Designing a nanobody against YgiN

The target is the quinol monooxygenase YgiN, a small protein from bacteria of the order Eubacteriales.

Target sequence: MIIDLIKFTAKTDCIDSAIRAMKTQTAQNRRDEGCLMSHVFQSGRNPAELYMLLGWENREALEKHLAAPHDAEFRADMDDKIAGPPEFFDWTQLV

Starting nanobody: QVQLVESGGGLVQPGRSLRLSCAASGYTVSNAYVAWYRQAPGKQRELVASILGDGSTDYADSVKGRFTISRDNGKNTVYLQMNSLKPEDTAVYYCNVGGWRYWGQGTQVTVSS

Predicted starting complex, target first:
């Protein structure tokens, strides 16, 4: 399984709209072929820090998702709601 | 290792044209989502143009009809043709692949009389 963990820092006045956009994207991700999990989390210490955790069957499934029109729409929607570029984590699942 | 190299920026007069190139290595641009973004000084980075794996394109309203994104899969290169340039197009232009994951260093476009 390919783990794709992404941290978004929302602008202070855009937290709720960013969460709504991420919830919509999560529902779309679950329909993508090879999506094994798609979850959104909010930091309990900083409500502007939002995380998307994705699991993909393989690299090809992730790349098809990145090419999907709904992912491009999500990126366009999020660009004016985040304080800067998202942060990506290159993680390996151990258990 | 993914590397993106933008080129083709410069200083031009209003109404002129530029063609930006993004040469990719370590990442295949055929059938992939590829985007051009720009960032003016003191402004947020904005999406300019994107091309999807199926070849469909999308553009920001401010550039629609003036800019064209394309790719050459044989050269693993993405282009942004920028026509009828305006002072408000002045920015650093970035090529982006893999979602927000991979970026080039950017190329400066300055439109000034």
């Amino acid at each position: 399984m390919i783990i794709d963990l992404i941290k978004f820092t929302a602008k202070t006045d855009c937290i709720d709209s960013a969460i709504r956009a991420m919830k919509t994207q999560t529902a779309q991700n679950r329909r993508d072929e090879g999506c094994l999990m798609s979850h959104v989390f909010q930091s309990g210490r900083n409500p502007a820090e939002l995380y998307m955790l994705l699991g993909w069957e393989n690299r090809e499934a992730l790349e098809k998702h990145l090419a999907a029109p709904h992912d491009a729409e999500f990126r366009a929607d999020m660009d004016d709601k985040i304080a800067g570029p998202p942060e990506f984590f290159d993680w390996t699942q151990l258990v | 290792q993914v590397q993106l190299v933008e080129s083709g920026g410069g200083l031009v007069q209003p109404g002129r044209s530029l063609r930006l190139s993004c040469a990719a290595s370590g990442y295949t641009v055929s059938n992939a989502y590829v985007a051009w973004y720009r960032q003016a000084p003191g402004k947020q980075r904005e999406l300019v143009a994107s091309i999807l794996g199926d070849g469909s394109t999308d553009y920001a309203d401010s550039v629609k009809g003036r800019f064209t994104i394309s790719r050459d899969n044989g050269k693993n290169t993405v282009y942004l043709q920028m026509n009828s340039l305006k002072p408000e197009d002045t920015a650093v232009y970035y090529c982006n692949v893999g979602g927000w994951r991979y970026w080039g260093q950017g190329t400066q476009v300055t439109v000034s009389s």

The site on YgiN combines a helical stretch, from L62 to D79, with the strand residues D4, I6, F8 and F88 and a loop running from D80 to P86. Numbering is sequential along each chain and follows no antibody scheme. Every structure here is computed, and every outcome is inferred from those structures without any measurement. All edits are to the nanobody, and the starting design is the first running best.

What happens with Y33→K? This CDR1 tyrosine rests against the target's A72 and R75. The edit is predicted to be harmful, and the candidate has no reliable placement on the target. Lysine probably makes a poor substitute for a flat ring, and it would bring a positive charge near the target's arginine.

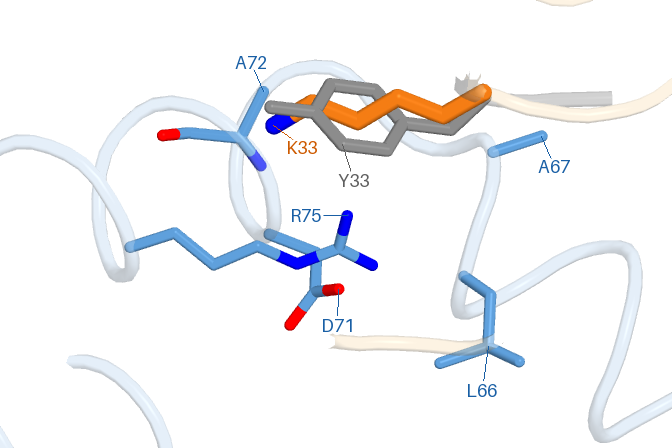
Y33→K is overlaid on the earlier pose near target A72 and R75, with the old side chain gray, the new one orange and target residues blue. In every panel, a dashed line is a polar contact in that particular model; the text follows the consensus of the predictions, so the two can differ.

How about A32→D, Y33→F and G98→P together? Besides the tyrosine's contacts, A32 brushes target A67, and G98 in CDR3 brushes target L66. The combination is predicted to be harmful, leaving the binding arrangement uncertain. Phenylalanine keeps the ring, but the missing hydroxyl, the new charge or the stiffer loop could each be responsible.

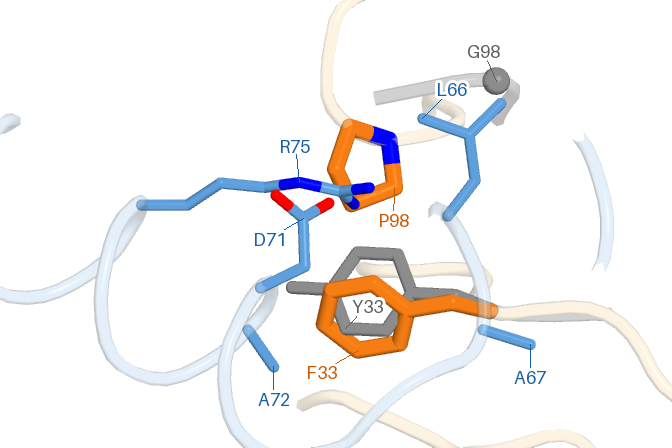
Y33→F and G98→P are overlaid on the earlier pose beside target L66, A72 and R75.

What comes of Y33→E, W100→Q and R101→F? Y33 covers the helix as before. In CDR3, W100 sits among target F8, F74, R75, M78, P86 and F88 and hydrogen-bonds to D79, while R101 forms a salt bridge with target D4 and leans on F88. This candidate is predicted to be harmful, and no dependable complex emerges. It gives up two aromatic side chains and a charge pair at once, so the blame cannot be divided.

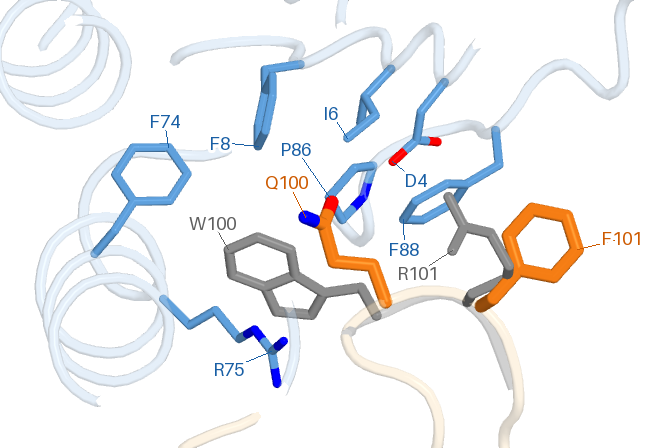
W100→Q and R101→F are shown on the earlier pose among target D4, F8, P86 and F88.

What does R101→T do alone? The arginine is the partner of target D4 and a neighbor of F88. The edit is predicted to be harmful, with the nanobody's position unresolved. Threonine is short and neutral, so the likely cost is both the salt bridge and the reach toward the target's ring.

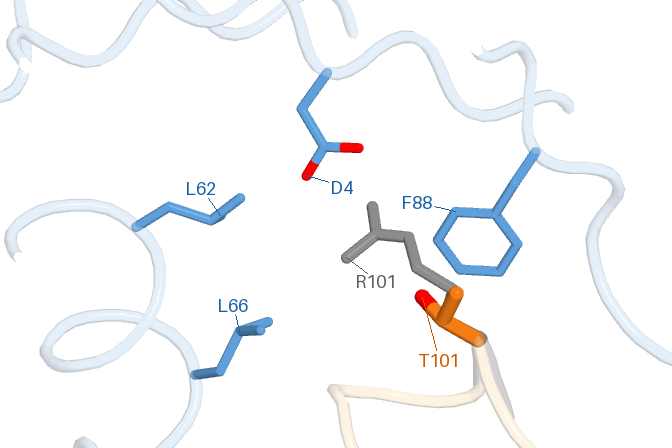
R101→T is overlaid on the earlier pose near target D4 and F88.

How do Y33→S, G53→V and R101→M fare? Y33 and R101 hold the contacts just described, and G53 in CDR2 grazes target A67. The prediction is that the set is harmful, and it yields no trustworthy pose. Methionine has length but no charge to offer target D4, though either other edit may also matter.

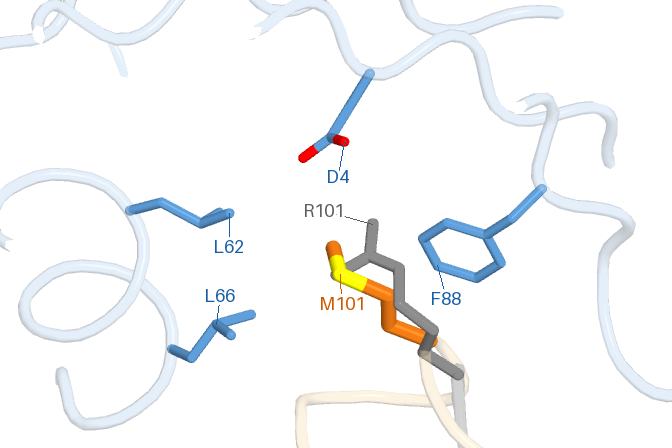
R101→M is shown with target D4, L62, L66 and F88.

What if Y33→V is paired with G53→E? The old residues lie against target A72 and R75 and at the edge of A67, respectively. The pair is predicted to be harmful, with no clear docking. Valine is nonpolar but may be too small to replace the ring, and the glutamate's share is unknown.

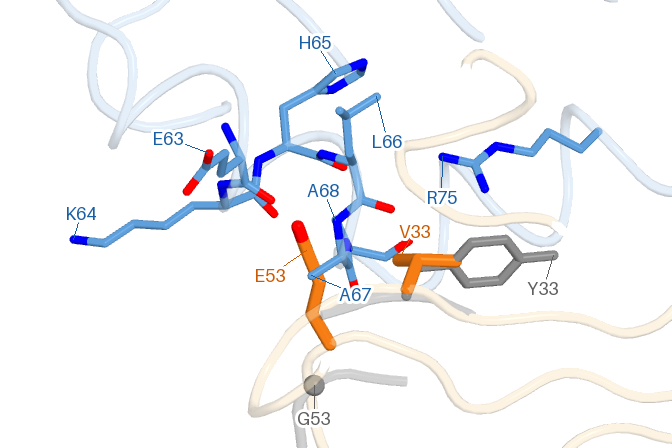
Y33→V and G53→E are overlaid on the earlier pose near target L66, A67 and R75.

Where do Y33→R, G53→S and G98→N lead? They replace the ring on the helix and the glycines that skim target A67 and L66. Together they are predicted to be harmful, and the fit cannot be modelled with confidence. Arginine might repel target R75, or the loops might need the flexibility of glycine.

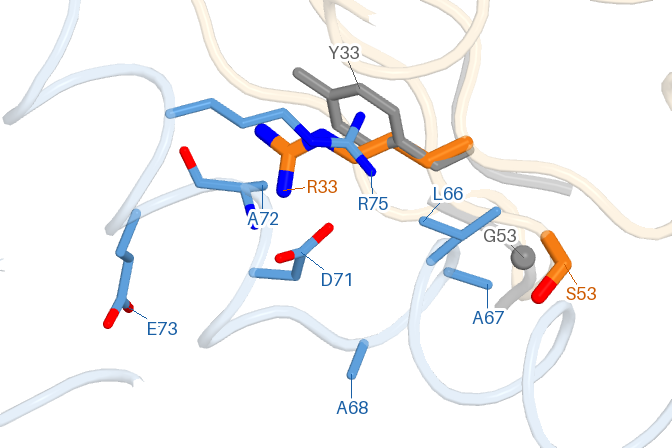
Y33→R and G53→S are shown on the earlier pose beside target A67, A72 and R75.

And Y33→Q with R101→I? These alter the contacts with target A72 and R75 on one side, and D4 and F88 on the other. The candidate is predicted to be harmful, again without a settled pose. Each position has already suffered from a single edit, so losing the ring and losing the charge are both plausible causes.

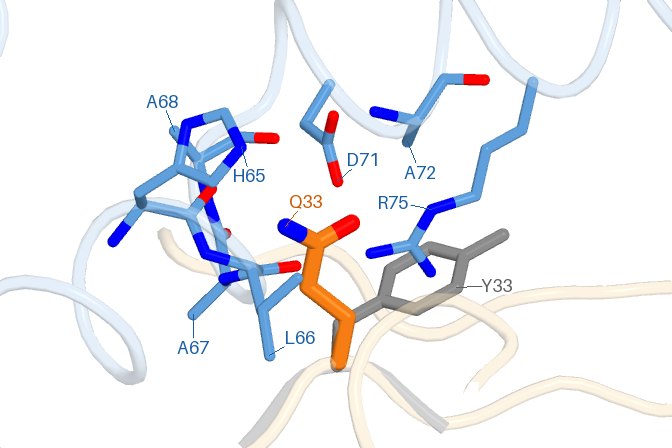
Y33→Q is overlaid on the earlier pose near target D71, A72 and R75.

What follows from N31→W and W100→V? N31 in CDR1 only grazes target A67, while W100 occupies the pocket around target F8 and F88. The edits are predicted to be harmful, and the placement is unreliable. Valine would probably leave much of that pocket empty, although the new bulk at 31 could also interfere.

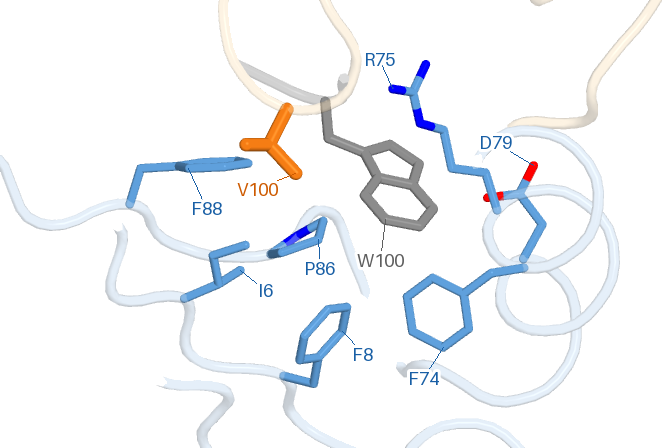
W100→V is shown on the earlier pose among target F8, F74, P86 and F88.

What about Y27→W? This CDR1 tyrosine has no consistent contact with the target. The edit is predicted to be helpful, and the candidate becomes the running best. W27 lies against target L66 and A67, where its larger ring system probably covers nonpolar surface that tyrosine missed. Contacts shift elsewhere too. The nanobody's Y33 adds contact with target A76 and a hydrogen bond to D79, and its Y37 meets target P85. Meanwhile its L47 leaves target A76, and its L52 leaves target P69.

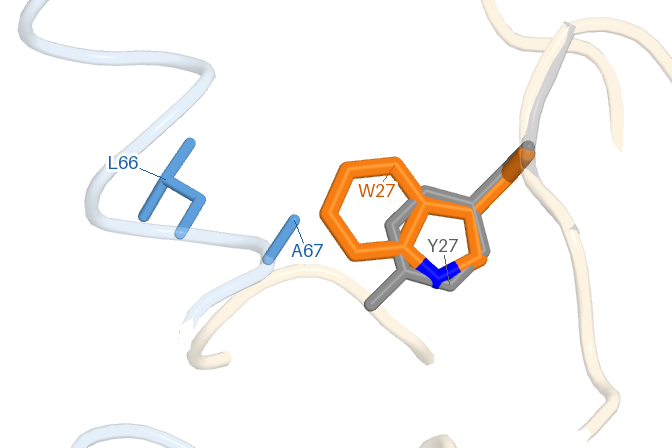
Y27→W is shown beside target L66 and A67, with the old binder overlaid on the new pose.

How do N31→S and G53→Y play out? In the running best, neither old residue touches the target consistently. The pair is predicted to be helpful, and both edits carry forward. Y53 rests on target P69 and A72 and hydrogen-bonds to E73, while S31 just brushes target A67. The nanobody's A32 now meets A67 as well, and its D58 no longer sits near the like-charged target D80. Tyrosine seems well suited to small nonpolar residues bordered by an acid, but its contribution is not isolated from the serine's.

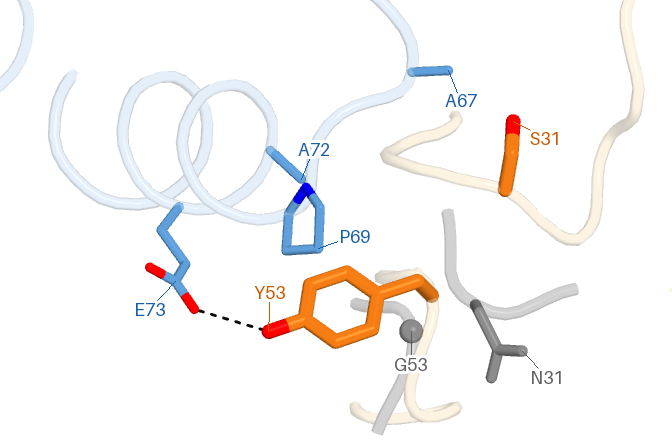
G53→Y and N31→S are shown with target A67, P69, A72 and E73.

What is the effect of Y33→D, G98→S and G99→A? Y33 now spans target A72, R75 and A76 and hydrogen-bonds to D79. Both glycines lightly touch target L66 and R75, and G99 also skims D71 and F88. The set is predicted to be very harmful, with no credible pose. Aspartate removes the ring and would put an acid near target D79, while the added side chains may crowd CDR3.

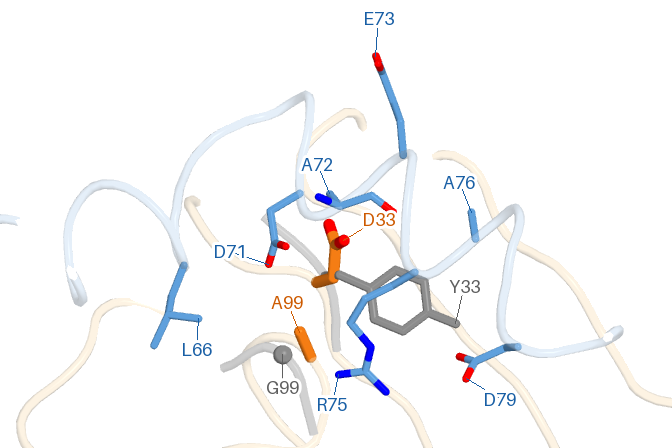
Y33→D and G99→A are overlaid on the earlier pose near target A72, R75 and D79.

How does A32→I with Y33→N compare? A32 sits against target A67, next to the tyrosine's stretch of helix. This candidate is predicted to be strongly harmful, and its docking is uncertain. Asparagine can form hydrogen bonds but probably lacks the reach and surface of tyrosine, and isoleucine may be too bulky for its spot.

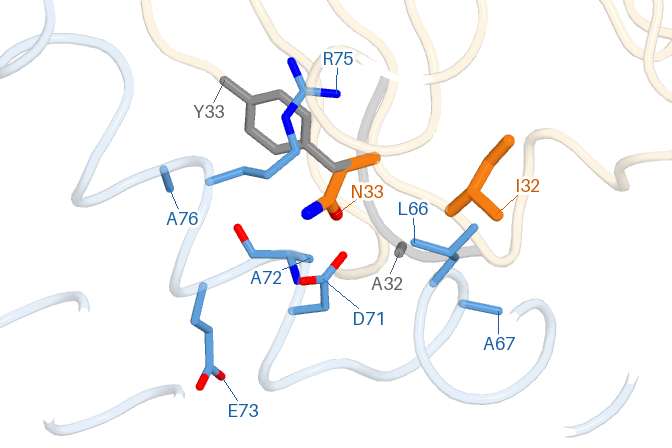
Y33→N and A32→I are shown on the earlier pose beside target A67, A72, R75 and A76.

What does Y102→V bring? This CDR3 tyrosine makes only glancing contact with target R59, E63 and L66. The edit is predicted to be very harmful, leaving no dependable pose. Such light contacts do not explain so large an effect; the ring may help hold CDR3 in shape.

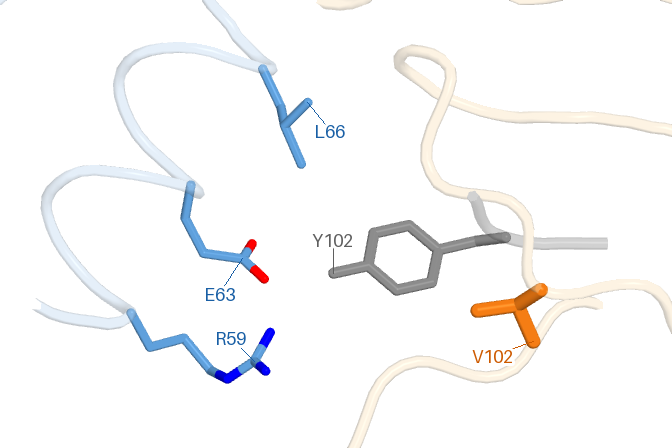
Y102→V is overlaid on the earlier pose near target R59, E63 and L66.

What happens with A32→S, D58→K and W100→F? A32 contacts target A67, and D58 in CDR2 has no steady partner. W100 fills its pocket, now including target I82 and P85, and hydrogen-bonds to D79. The combination is predicted to be helpful and becomes the running best. K58 forms a salt bridge with target D80 and a hydrogen bond to the backbone of A76. F100 keeps contact with target F8, R75, I82, P86 and F88, and S32 grazes target A72.

Target D79 loses its hydrogen bonds from the nanobody's W100 and Y37 but gains one from S50, and the nanobody's R101 reaches target L62. A positive charge facing an acid is a plausible source of the gain, though no edit is tested alone. Phenylalanine at 100 is at least tolerated in this company.

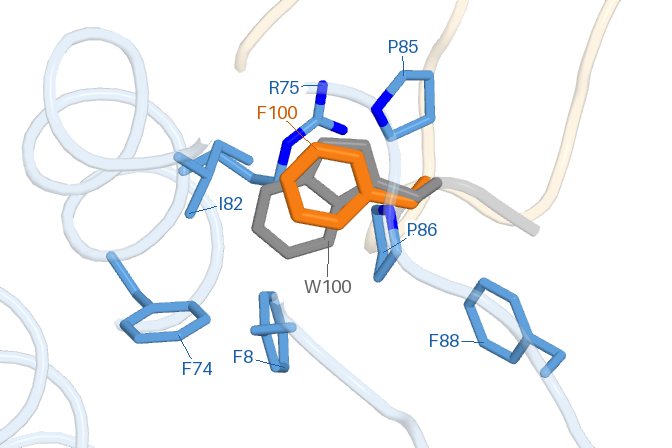
W100→F is shown among target F8, R75, I82, P86 and F88.

What of Y33→W and R101→Y? Y33 lies along target A72, R75, A76 and D79, hydrogen-bonding to the last. R101 pairs with target D4 and touches L62, L66 and F88. The edits are predicted to be severely harmful. Both new rings keep those neighbors, but W33 lacks the hydrogen bond to D79, and Y101 offers D4 a hydrogen bond in place of the salt bridge. The nanobody's F100 also loses target F8. Covering the same surface is apparently not enough when the polar partnerships change.

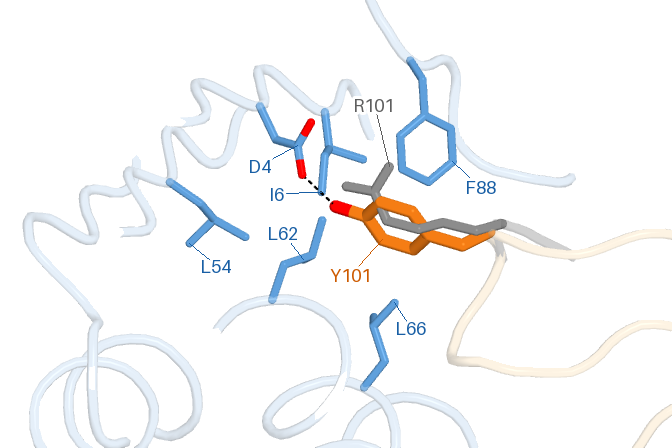
R101→Y is shown with target D4, L62, L66 and F88.

How do W27→Y, D54→G and R101→P turn out? W27 covers target L66 and A67, D54 in CDR2 has no stable contact, and R101 bridges to target D4. The set is predicted to be very harmful, with the pose unresolved. It reverses a helpful edit and removes the arginine's charge, and proline may also distort CDR3.

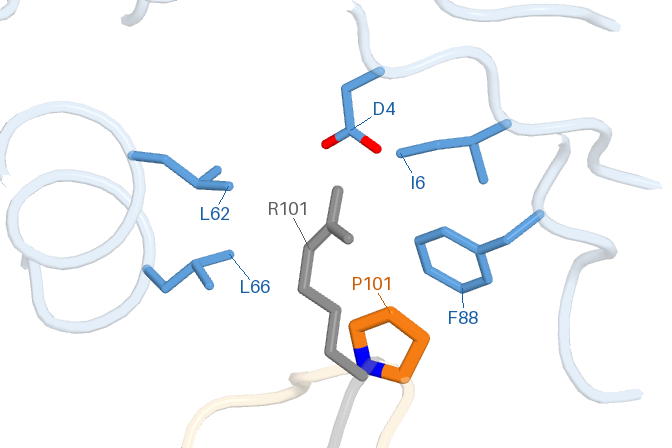
R101→P is overlaid on the earlier pose near target D4, L62, L66 and F88.

The best design overall carries Y27→W, N31→S, A32→S, G53→Y, D58→K and W100→F. It is predicted to be far better than the start, with a confidently modelled interface.

Final nanobody: QVQLVESGGGLVQPGRSLRLSCAASGWTVSSSYVAWYRQAPGKQRELVASILYDGSTKYADSVKGRFTISRDNGKNTVYLQMNSLKPEDTAVYYCNVGGFRYWGQGTQVTVSS

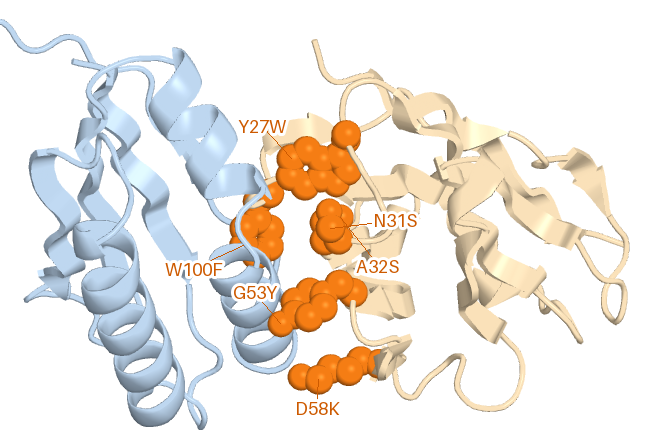
The final complex shows the target in pale blue and the nanobody in pale orange, with side chains that differ from the start as orange spheres.

For this target, the predictions favor aromatic side chains along the helical face: tryptophan at nanobody position 27 over target L66 and A67, tyrosine at 53 beside target P69 and E73, and tyrosine at 33 reaching from target A72 to D79. They favor an aromatic residue at 100 for the pocket around target F8 and F88, and keeping tyrosine at 102 despite its modest contact. Positive charges suit the target's acids, with arginine at 101 facing D4 and lysine at 58 facing D80. In the final model, the nanobody's Y37, R45 and W103 add support around target P85.

The predictions argue against replacing the nanobody's Y33, R101 or Y102. Small or polar residues at 100 and substitutions at the glycines 98 and 99 also appear unfavorable, although they are seen only alongside other edits.